The target is a PaaI family thioesterase from Zeimonas.

Target sequence: MHLGALWRDLGPGRSELVLDQQPHHSNSLEMAHGGVVMTLLDVAMARAGSTLAEPERGERSVLITIEMKTTFMAPATGKIRAEGRVLRRTSSMAFCEADLFDGHGHLSARASGTFRYLKQRRQ

Starting nanobody, numbered sequentially along the chain: QVQLVESGGGLVQAGGSLRLSCTASGRTSSIYNYAWFRQAPGKEREFLATVYASIDHTYYMDSVKGRFTISRDKGKNTVYLQMDSLKPEDTAVYYCTAIRLSDGLDIYWGQGTQVTVSS

Backbone model:
Amino acid sequence: MHLGALWRDLGPGRSELVLDQQPHHSNSLEMAHGGVVMTLLDVAMARAGSTLAEPERGERSVLITIEMKTTFMAPATGKIRAEGRVLRRTSSMAFCEADLFDGHGHLSARASGTFRYLKQRRQ
Amino acid sequence: QVQLVESGGGLVQAGGSLRLSCTASGRTSSIYNYAWFRQAPGKEREFLATVYASIDHTYYMDSVKGRFTISRDKGKNTVYLQMDSLKPEDTAVYYCTAIRLSDGLDIYWGQGTQVTVSS
């Protein structure tokens, strides 16, 4: 099953993911369970952190998830929108949050997480 | 084009343990995470736990936290679900899933393995 997604950066430390529906298949988020919702939230947080990567410190634009906590509040239906944001950045870590809204704009799930910036190989 | 095959289900008494396995084949290098779901008779599918493909980070739903452990063997493209302190309400078909990141999300499901917990 394939679910189309549109990503964009909303400025420093902020990201957006909109999940595209395909009306002719059961590829809407009604078929998506907590694992899909958690994945969308995780990626939104990681991309928010990526907007603050510093190449001058040898950092890559890819972060890895150290930990996350997800709160599932309501079923996510319709066009899904996840927003990620960096709350605080330390020297090697980003502390992030993300919210997932359903097609009516209701908050369906929320996550918080800790991410680590990866380094490029030194030459 | 990811195939998932679950194994290790069976009949067990309450309080017992089982270890489920899920072997992935095909285009596994771009898998973002693996997860376990279950579906009891007459109920909707329930997400249980997930593990990241590139790092050993895990997440558990409260219903199984402390009793179930998800883990990986990267060398064998295999994901495990260790189930301890089993209860009759854990009786279900257990499904392995994988999410691959592309221009969206590709979701793959195994065929499932039956777990039956007798009282």
């Amino acid at each position: 099953m394939h679910l189309g997604a549109l990503w964009r950066d909303l400025g420093p430390g902020r990201s957006e993911l909109v999940l595209d529906q395909q009306p002719h298949h059961s590829n809407s988020l009604e078929m998506a369970h907590g694992g899909v919702v958690m994945t969308l939230l995780d990626v939104a947080m990681a991309r928010a952190g990526s907007t603050l990567a510093e190449p001058e410190r040898g950092e890559r634009s890819v972060l890895i998830t150290i930990e996350m906590k997800t709160t599932f509040m309501a079923p996510a239906t319709g066009k899904i929108r996840a927003e990620g944001r960096v709350l605080r950045r330390t020297s090697s870590m980003a502390f992030c949050e993300a919210d997932l809204f359903d097609g009516h704009g209701h908050l369906s799930a929320r996550a918080s997480g800790t991410f680590r910036y990866l380094k490029q190989r030194r030459q | 084009q990811v195939q998932l095959v679950e194994s290790g289900g069976g009949l067990v008494q309450a309080g017992g343990s089982l270890r489920l396995s899920c072997t992935a084949s095909g285009r596994t290098s771009s898998i973002y995470n693996y997860a376990w779901f279950r579906q009891a008779p007459g109920k909707e599918r329930e997400f249980l736990a997930t593990v990241y493909a590139s790092i050993d980070h895990t997440y558990y739903m409260d219903s199984v936290k402390g009793r179930f452990t998800i883990s990986r063997d990267k060398g064998k493209n295999t994901v495990y679900l260790q189930m301890d302190s089993l209860k009759p309400e854990d009786t279900a078909v257990y499904y392995c899933t994988a999410i691959r990141l592309s221009d969206g999300l590709d979701i793959y499901w195994g065929q499932g393995t039956q777990v039956t917990v007798s009282s």

All structures and effects on binding described here are computed predictions, and none has been measured.

Trial 1 introduces Y52W, L101N and G104Q into the starting nanobody, and predicted binding is greatly reduced. In the starting design, Y52 of CDR2 lies against target D42 and T65 and hydrogen-bonds to D42, while L101 and G104 of CDR3 only graze the target. Tryptophan is bulkier and lacks the hydroxyl, which may spoil the fit at D42. The variant has no reliable modelled position on the target, however, so its contacts cannot be read.

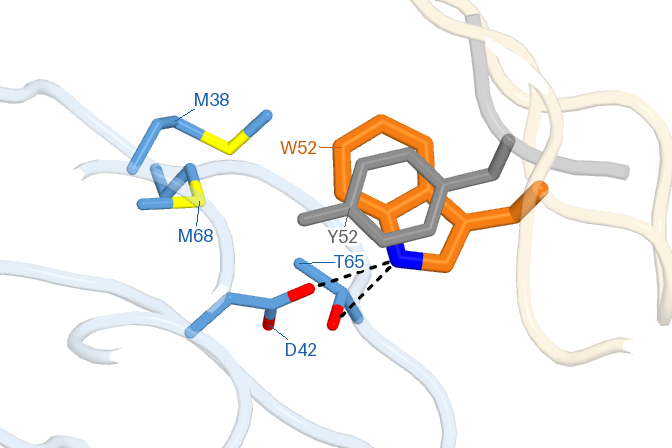
Y52W beside target M38, D42, T65 and M68, with the old side chain gray, the new one orange and the target's residues blue. Dashes in these pictures mark polar contacts in a single prediction; only those that persist from model to model count as bonds in the text.

Trial 2 combines Y32F, I55T and D106Y. Predicted affinity is much lower, and no dependable complex emerges. Phenylalanine keeps the ring with which CDR1's Y32 covers target T39 and V43, but cannot hydrogen-bond to D42. Threonine offers less nonpolar surface to target I64 and T65, and tyrosine replaces a CDR3 aspartate bonded to target H2. Any of these could contribute.

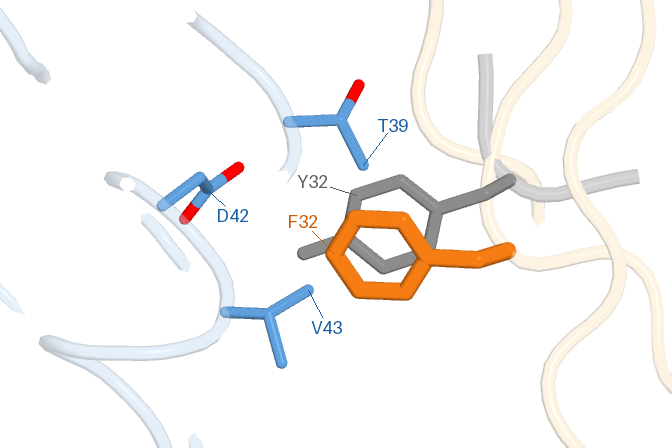
Y32F with target T39, D42 and V43.

In trial 3, Y32Q and G104A together improve predicted binding. Q32 still touches target T39 but gives up the tyrosine's hydrogen bond to D42, so that bond appears dispensable. A104 adds a methyl group against target H2, where glycine made little contact. The nanobody also shifts: its N33 and T50 settle against target G35, and N33 loses a hydrogen bond to T39. A slimmer residue at 32 and a little more surface at 104 may allow better seating, though their effects cannot be separated. This variant becomes the working design.

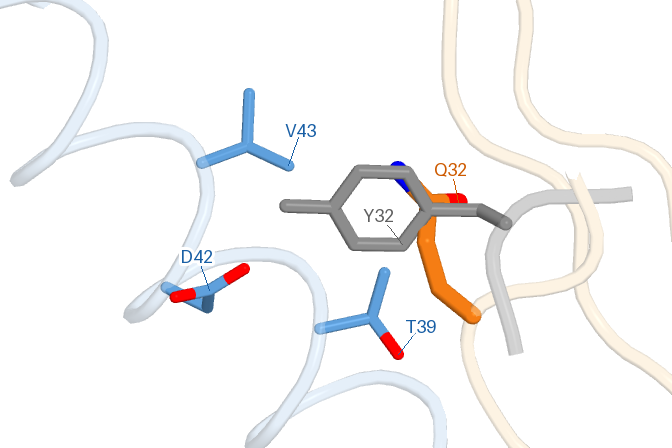
Y32Q with target T39, D42 and V43.

Trial 4 makes T50S and D103A, which are predicted to weaken binding. T50 of CDR2 rests on G35 of the target helix, whereas serine only brushes that area. A glycine leaves the helix surface exposed, and threonine's methyl group probably helps cover it. A103 keeps the aspartate's backbone hydrogen bond to target A5, so the visible loss is at position 50, although the removed charge could also matter.

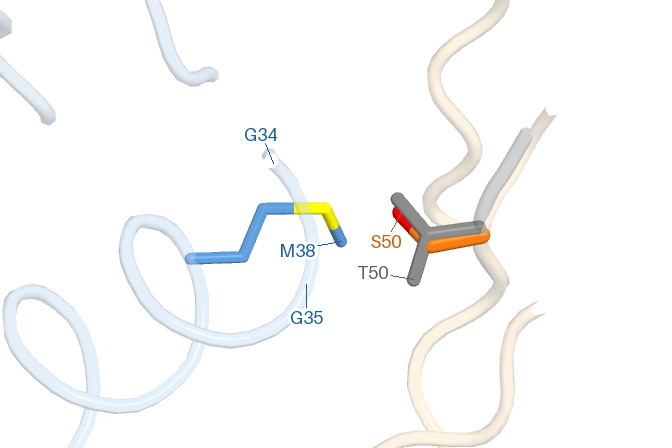
T50S near target G34, G35 and M38.

With I99Y, D103M and I107V in trial 5, predicted binding falls sharply and the placement of the nanobody becomes uncertain. In the working design, I99 of CDR3 fits against target H33, G35, V36 and T39, a space that may be too tight for tyrosine. Valine shortens the side chain lying on target M1, and methionine removes the charge at binder position 103.

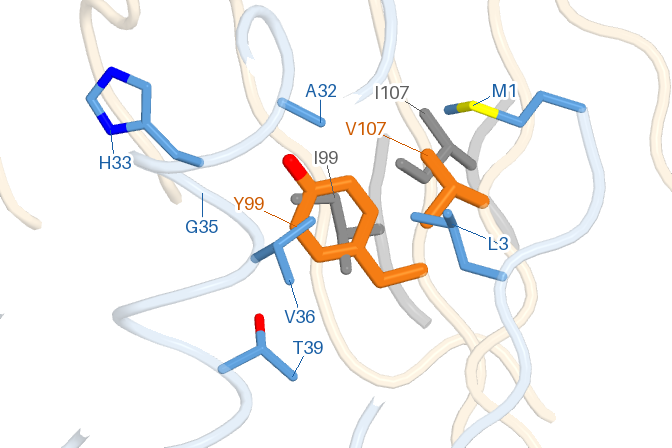
I99Y and I107V among target M1, L3, H33, G35, V36 and T39.

Trial 6 tests two conservative mutations, I99V and D106E, and predicted affinity is lower. Of the isoleucine's partners, V99 retains only target T39. E106 keeps the negative charge but loses the hydrogen bond to target H2. The binder's N33 gains hydrogen bonds to the helix, while its H57 loses contacts with target K69 and T70. Side-chain length seems to matter even when the chemistry is preserved.

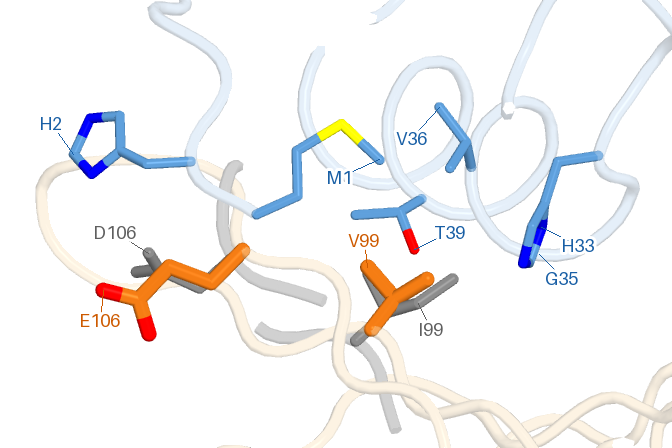
I99V and D106E with target M1, H2, H33, G35, V36 and T39.

Trial 7 brings together N33P, T50S and L101F, which are predicted to impair binding severely. P33 still touches target G35, but S50 again loses its hold there. L101 in the working design nestles among target W7, T39, L40 and V43, whereas phenylalanine reaches only W7 and T39. The binder's Q32 and Y52 also lose contact with T39. A flat ring may fit this largely nonpolar hollow less well than branched leucine.

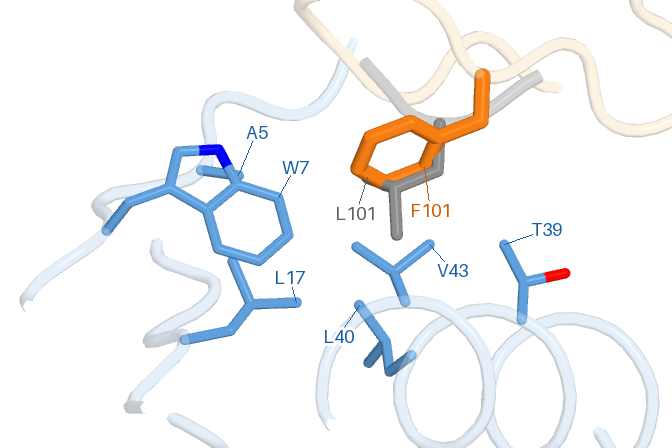
L101F with target W7, T39, L40 and V43.

Trial 8 applies Q32Y, N33L and Y52S. Predicted binding is much reduced, with no trustworthy arrangement of the two proteins. Serine is probably too short to replace Y52, which spans target M38, T39 and D42. In CDR1, the larger tyrosine returns and a polar residue beside target G35 becomes hydrophobic, so the cause remains open.

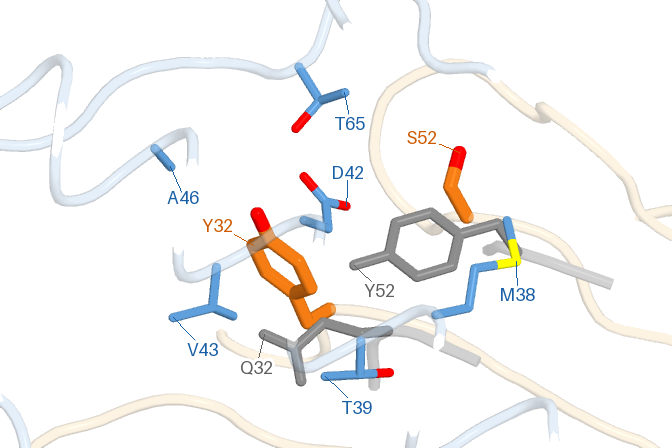
Q32Y and Y52S near target M38, T39, D42 and V43.

For Y52R, Y59M and L105K in trial 9, predicted affinity is far lower, and the complex is too uncertain to interpret. Arginine could in principle pair with target D42, while methionine removes the ring that meets target F72. Lysine puts a charge where L105 of CDR3 sits among target L3, L19 and V36. Burying a charge in such a hydrophobic patch is usually costly.

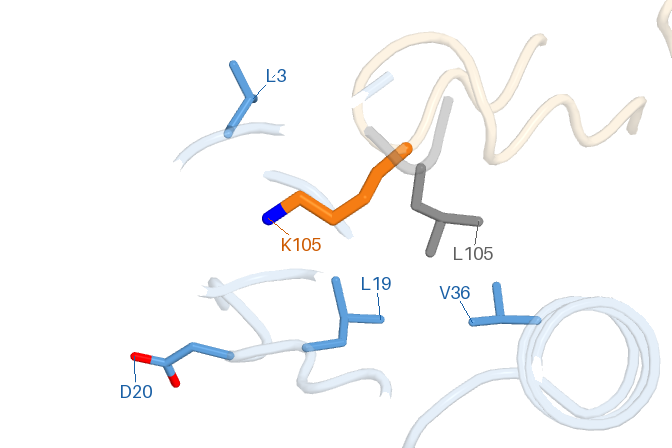
L105K beside target L3, L19 and V36.

Trial 10, with I55Y, D103I and D106V, is predicted to weaken binding greatly. I55 of CDR2 lies along the target strand at T65, E67 and M68, where tyrosine would need more room. The other mutations make two CDR3 aspartates hydrophobic, and valine's side chain cannot hydrogen-bond to target H2. No credible binding mode is available to distinguish these effects.

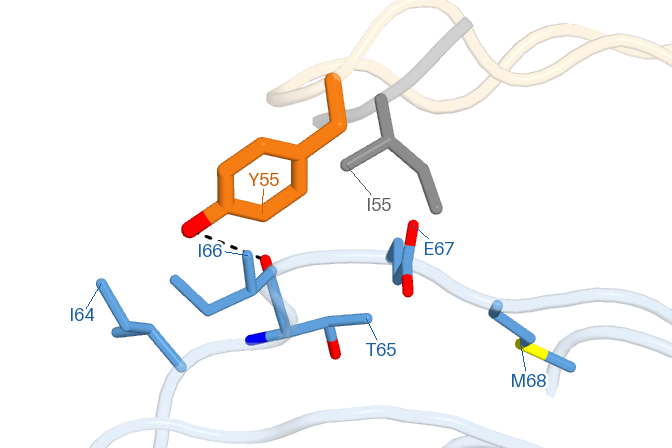
I55Y along target residues I64 to M68.

Trial 11 combines N33L, I55F and D106P, and again predicted binding drops steeply, leaving no well-defined complex. Leucine removes the binder's amide beside target G35, and phenylalanine puts another ring against the target strand. Proline cannot replace the aspartate's bond to target H2, and it may distort the CDR3 backbone that pairs with target M1 and L3.

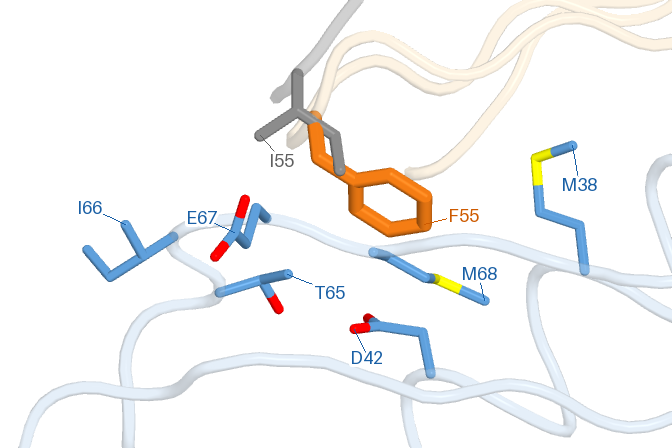
I55F, laid onto the working design's pose, near target T65, I66, E67 and M68.

In trial 12, Y52E, I55L and L105V are predicted to impair binding heavily, and the nanobody finds no reliable position. Glutamate would bring a negative charge close to target D42, making repulsion plausible. The other mutations stay hydrophobic, but leucine changes the branching against the target strand and valine has less reach toward target L3, L19 and V36.

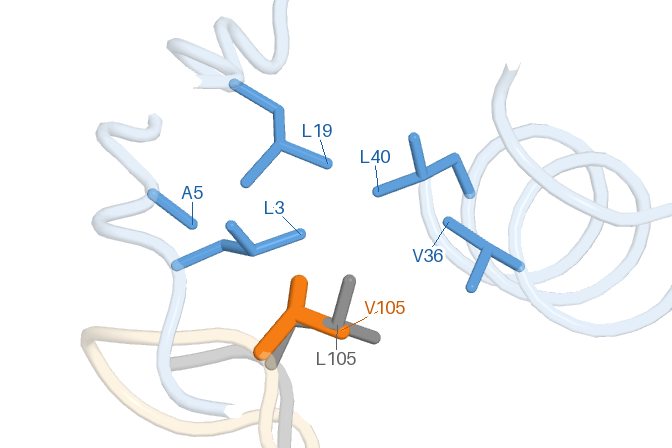
L105V with target L3, L19 and V36.

Trial 13 pairs D103Q with I107Q. Predicted affinity is much lower, and the docking is uncertain. The original residues make backbone hydrogen bonds to target A5 and M1, which glutamine could also make in principle. The loss may instead reflect a polar group replacing isoleucine against target M1, or a change in the loop's preferred shape.

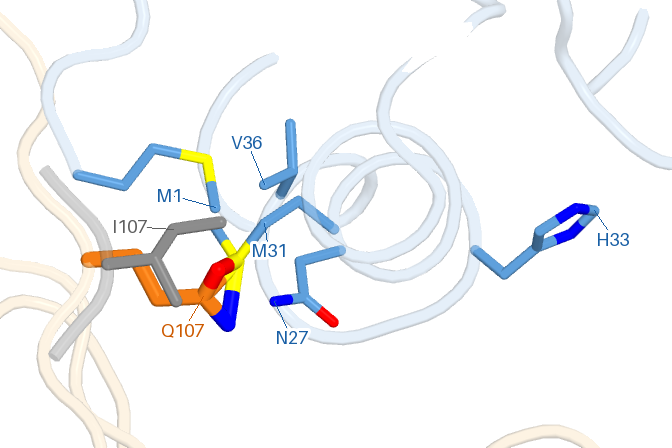
I107Q near target M1, H33 and V36.

Trial 14 introduces Y52K, Y59H and S102V, and predicted binding is improved. K52 forms a salt bridge with target D42 in place of the tyrosine's hydrogen bond, and it lies against M38 and M68. Lysine plausibly suits this site because its carbon chain can meet the methionines while its charged tip reaches the aspartate. H59 keeps a ring against target F72, whereas V102 loses the serine's backbone hydrogen bond to W7. Elsewhere, the binder's N33 and H57 gain hydrogen bonds to target T39 and the M68 backbone, and D103 loses its bond to A5.

The salt bridge is an attractive explanation, but it is not tested alone. Arginine fared poorly here in trial 9, so either side-chain shape matters or its companion mutations masked a benefit. All three mutations are carried into the working design.

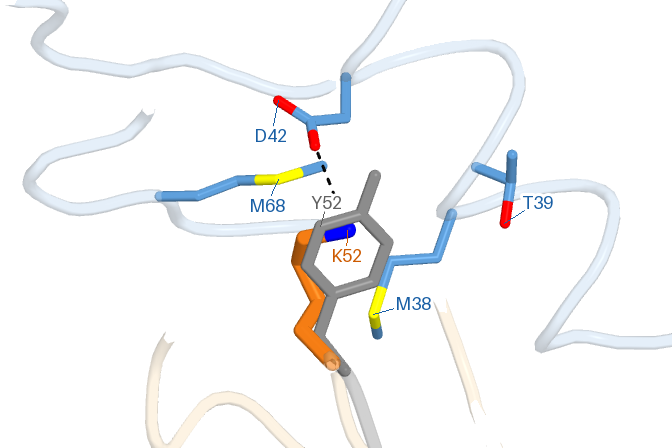
Y52K with target M38, T39, D42 and M68.

Trial 15 makes A104M, L105N and D106R, and predicted binding is greatly reduced. M104 has no stable contact where alanine touched target H2, and R106 loses the hydrogen bond to that histidine. N105 preserves the backbone bond to target L3 but no longer covers L19 and V36. Backbone pairing alone thus seems insufficient to hold this part of CDR3 well.

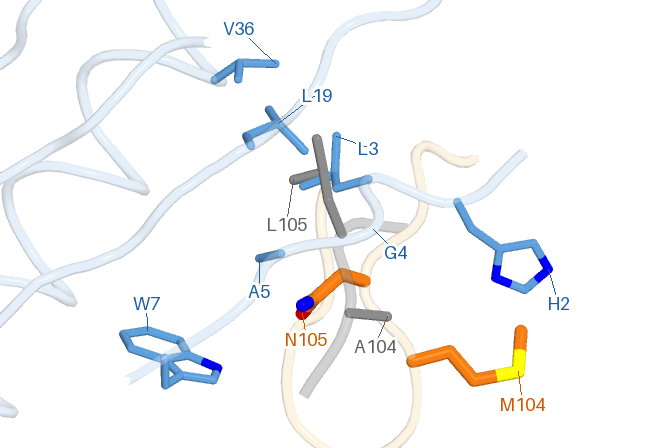
L105N and A104M near target H2, L3, L19 and V36.

With T50D, A104G and L105F in trial 16, predicted affinity falls a long way and no convincing complex forms. Aspartate places a charge where threonine meets target G35 and M38. Glycine removes the methyl group against target H2, and phenylalanine may crowd the patch that leucine occupies.

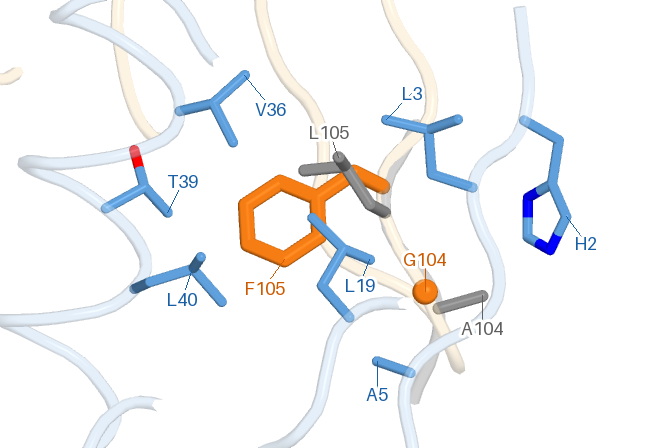
L105F and A104G near target H2, L3, L19 and V36.

Trial 17 tests D103E, L105A and D106S, which are predicted to weaken binding markedly. Binder position 103 has little target contact before or after, and S106 keeps a hydrogen bond to target H2. A105 retains its backbone bond to target L3 but, like asparagine, loses L19 and V36. That missing hydrophobic contact is a likely contributor, although the binder's K52, H57 and I99 also lose some packing.

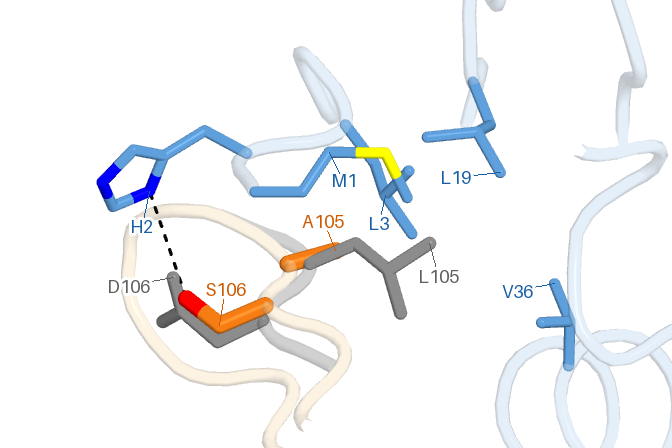
L105A and D106S with target M1, H2, L3, L19 and V36.

The best design overall is that of trial 14, carrying Y32Q, Y52K, Y59H, S102V and G104A. Its predicted binding is much stronger than that of the starting nanobody, and its modelled interface is moderately confident.

Final sequence: QVQLVESGGGLVQAGGSLRLSCTASGRTSSIQNYAWFRQAPGKEREFLATVKASIDHTHYMDSVKGRFTISRDKGKNTVYLQMDSLKPEDTAVYYCTAIRLVDALDIYWGQGTQVTVSS

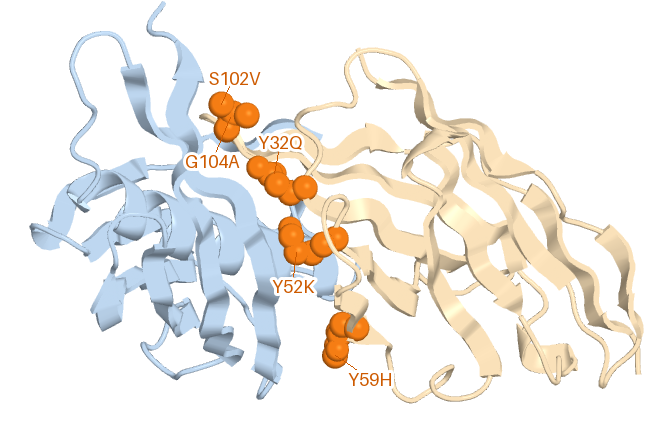
The whole final complex, with the target pale blue, the binder pale orange and the side chains that differ from the start shown as orange spheres.

Against this target, the predictions favor close coverage of the helix from G34 to V43 and of the strands beside it. On the helix, they favor glutamine at binder position 32, asparagine at 33 to bond with target T39, threonine at 50 over G35, and lysine at 52 to pair with D42. Framework F37 and F47 cover target H33. Along the strand from target T65 to F72, the favored binder residues are isoleucine at 55, histidine at 57 for hydrogen bonds to M68 and T70, and a ring at 59 against F72.

In CDR3, the predictions favor branched hydrophobic residues of the original size: I99 on the helix, L101 near target W7 and L40, L105 among L3, L19 and V36, and I107 on M1. Backbone bonds from binder residues 105 and 107 secure the target's first strand, while a small alanine at 104 and an aspartate at 106 engage H2. They disfavor shortening these hydrophobic side chains, making them polar or replacing them with rings, and they disfavor an acidic residue facing target D42. Because every trial changes several residues, each preference is an inference from combined mutations.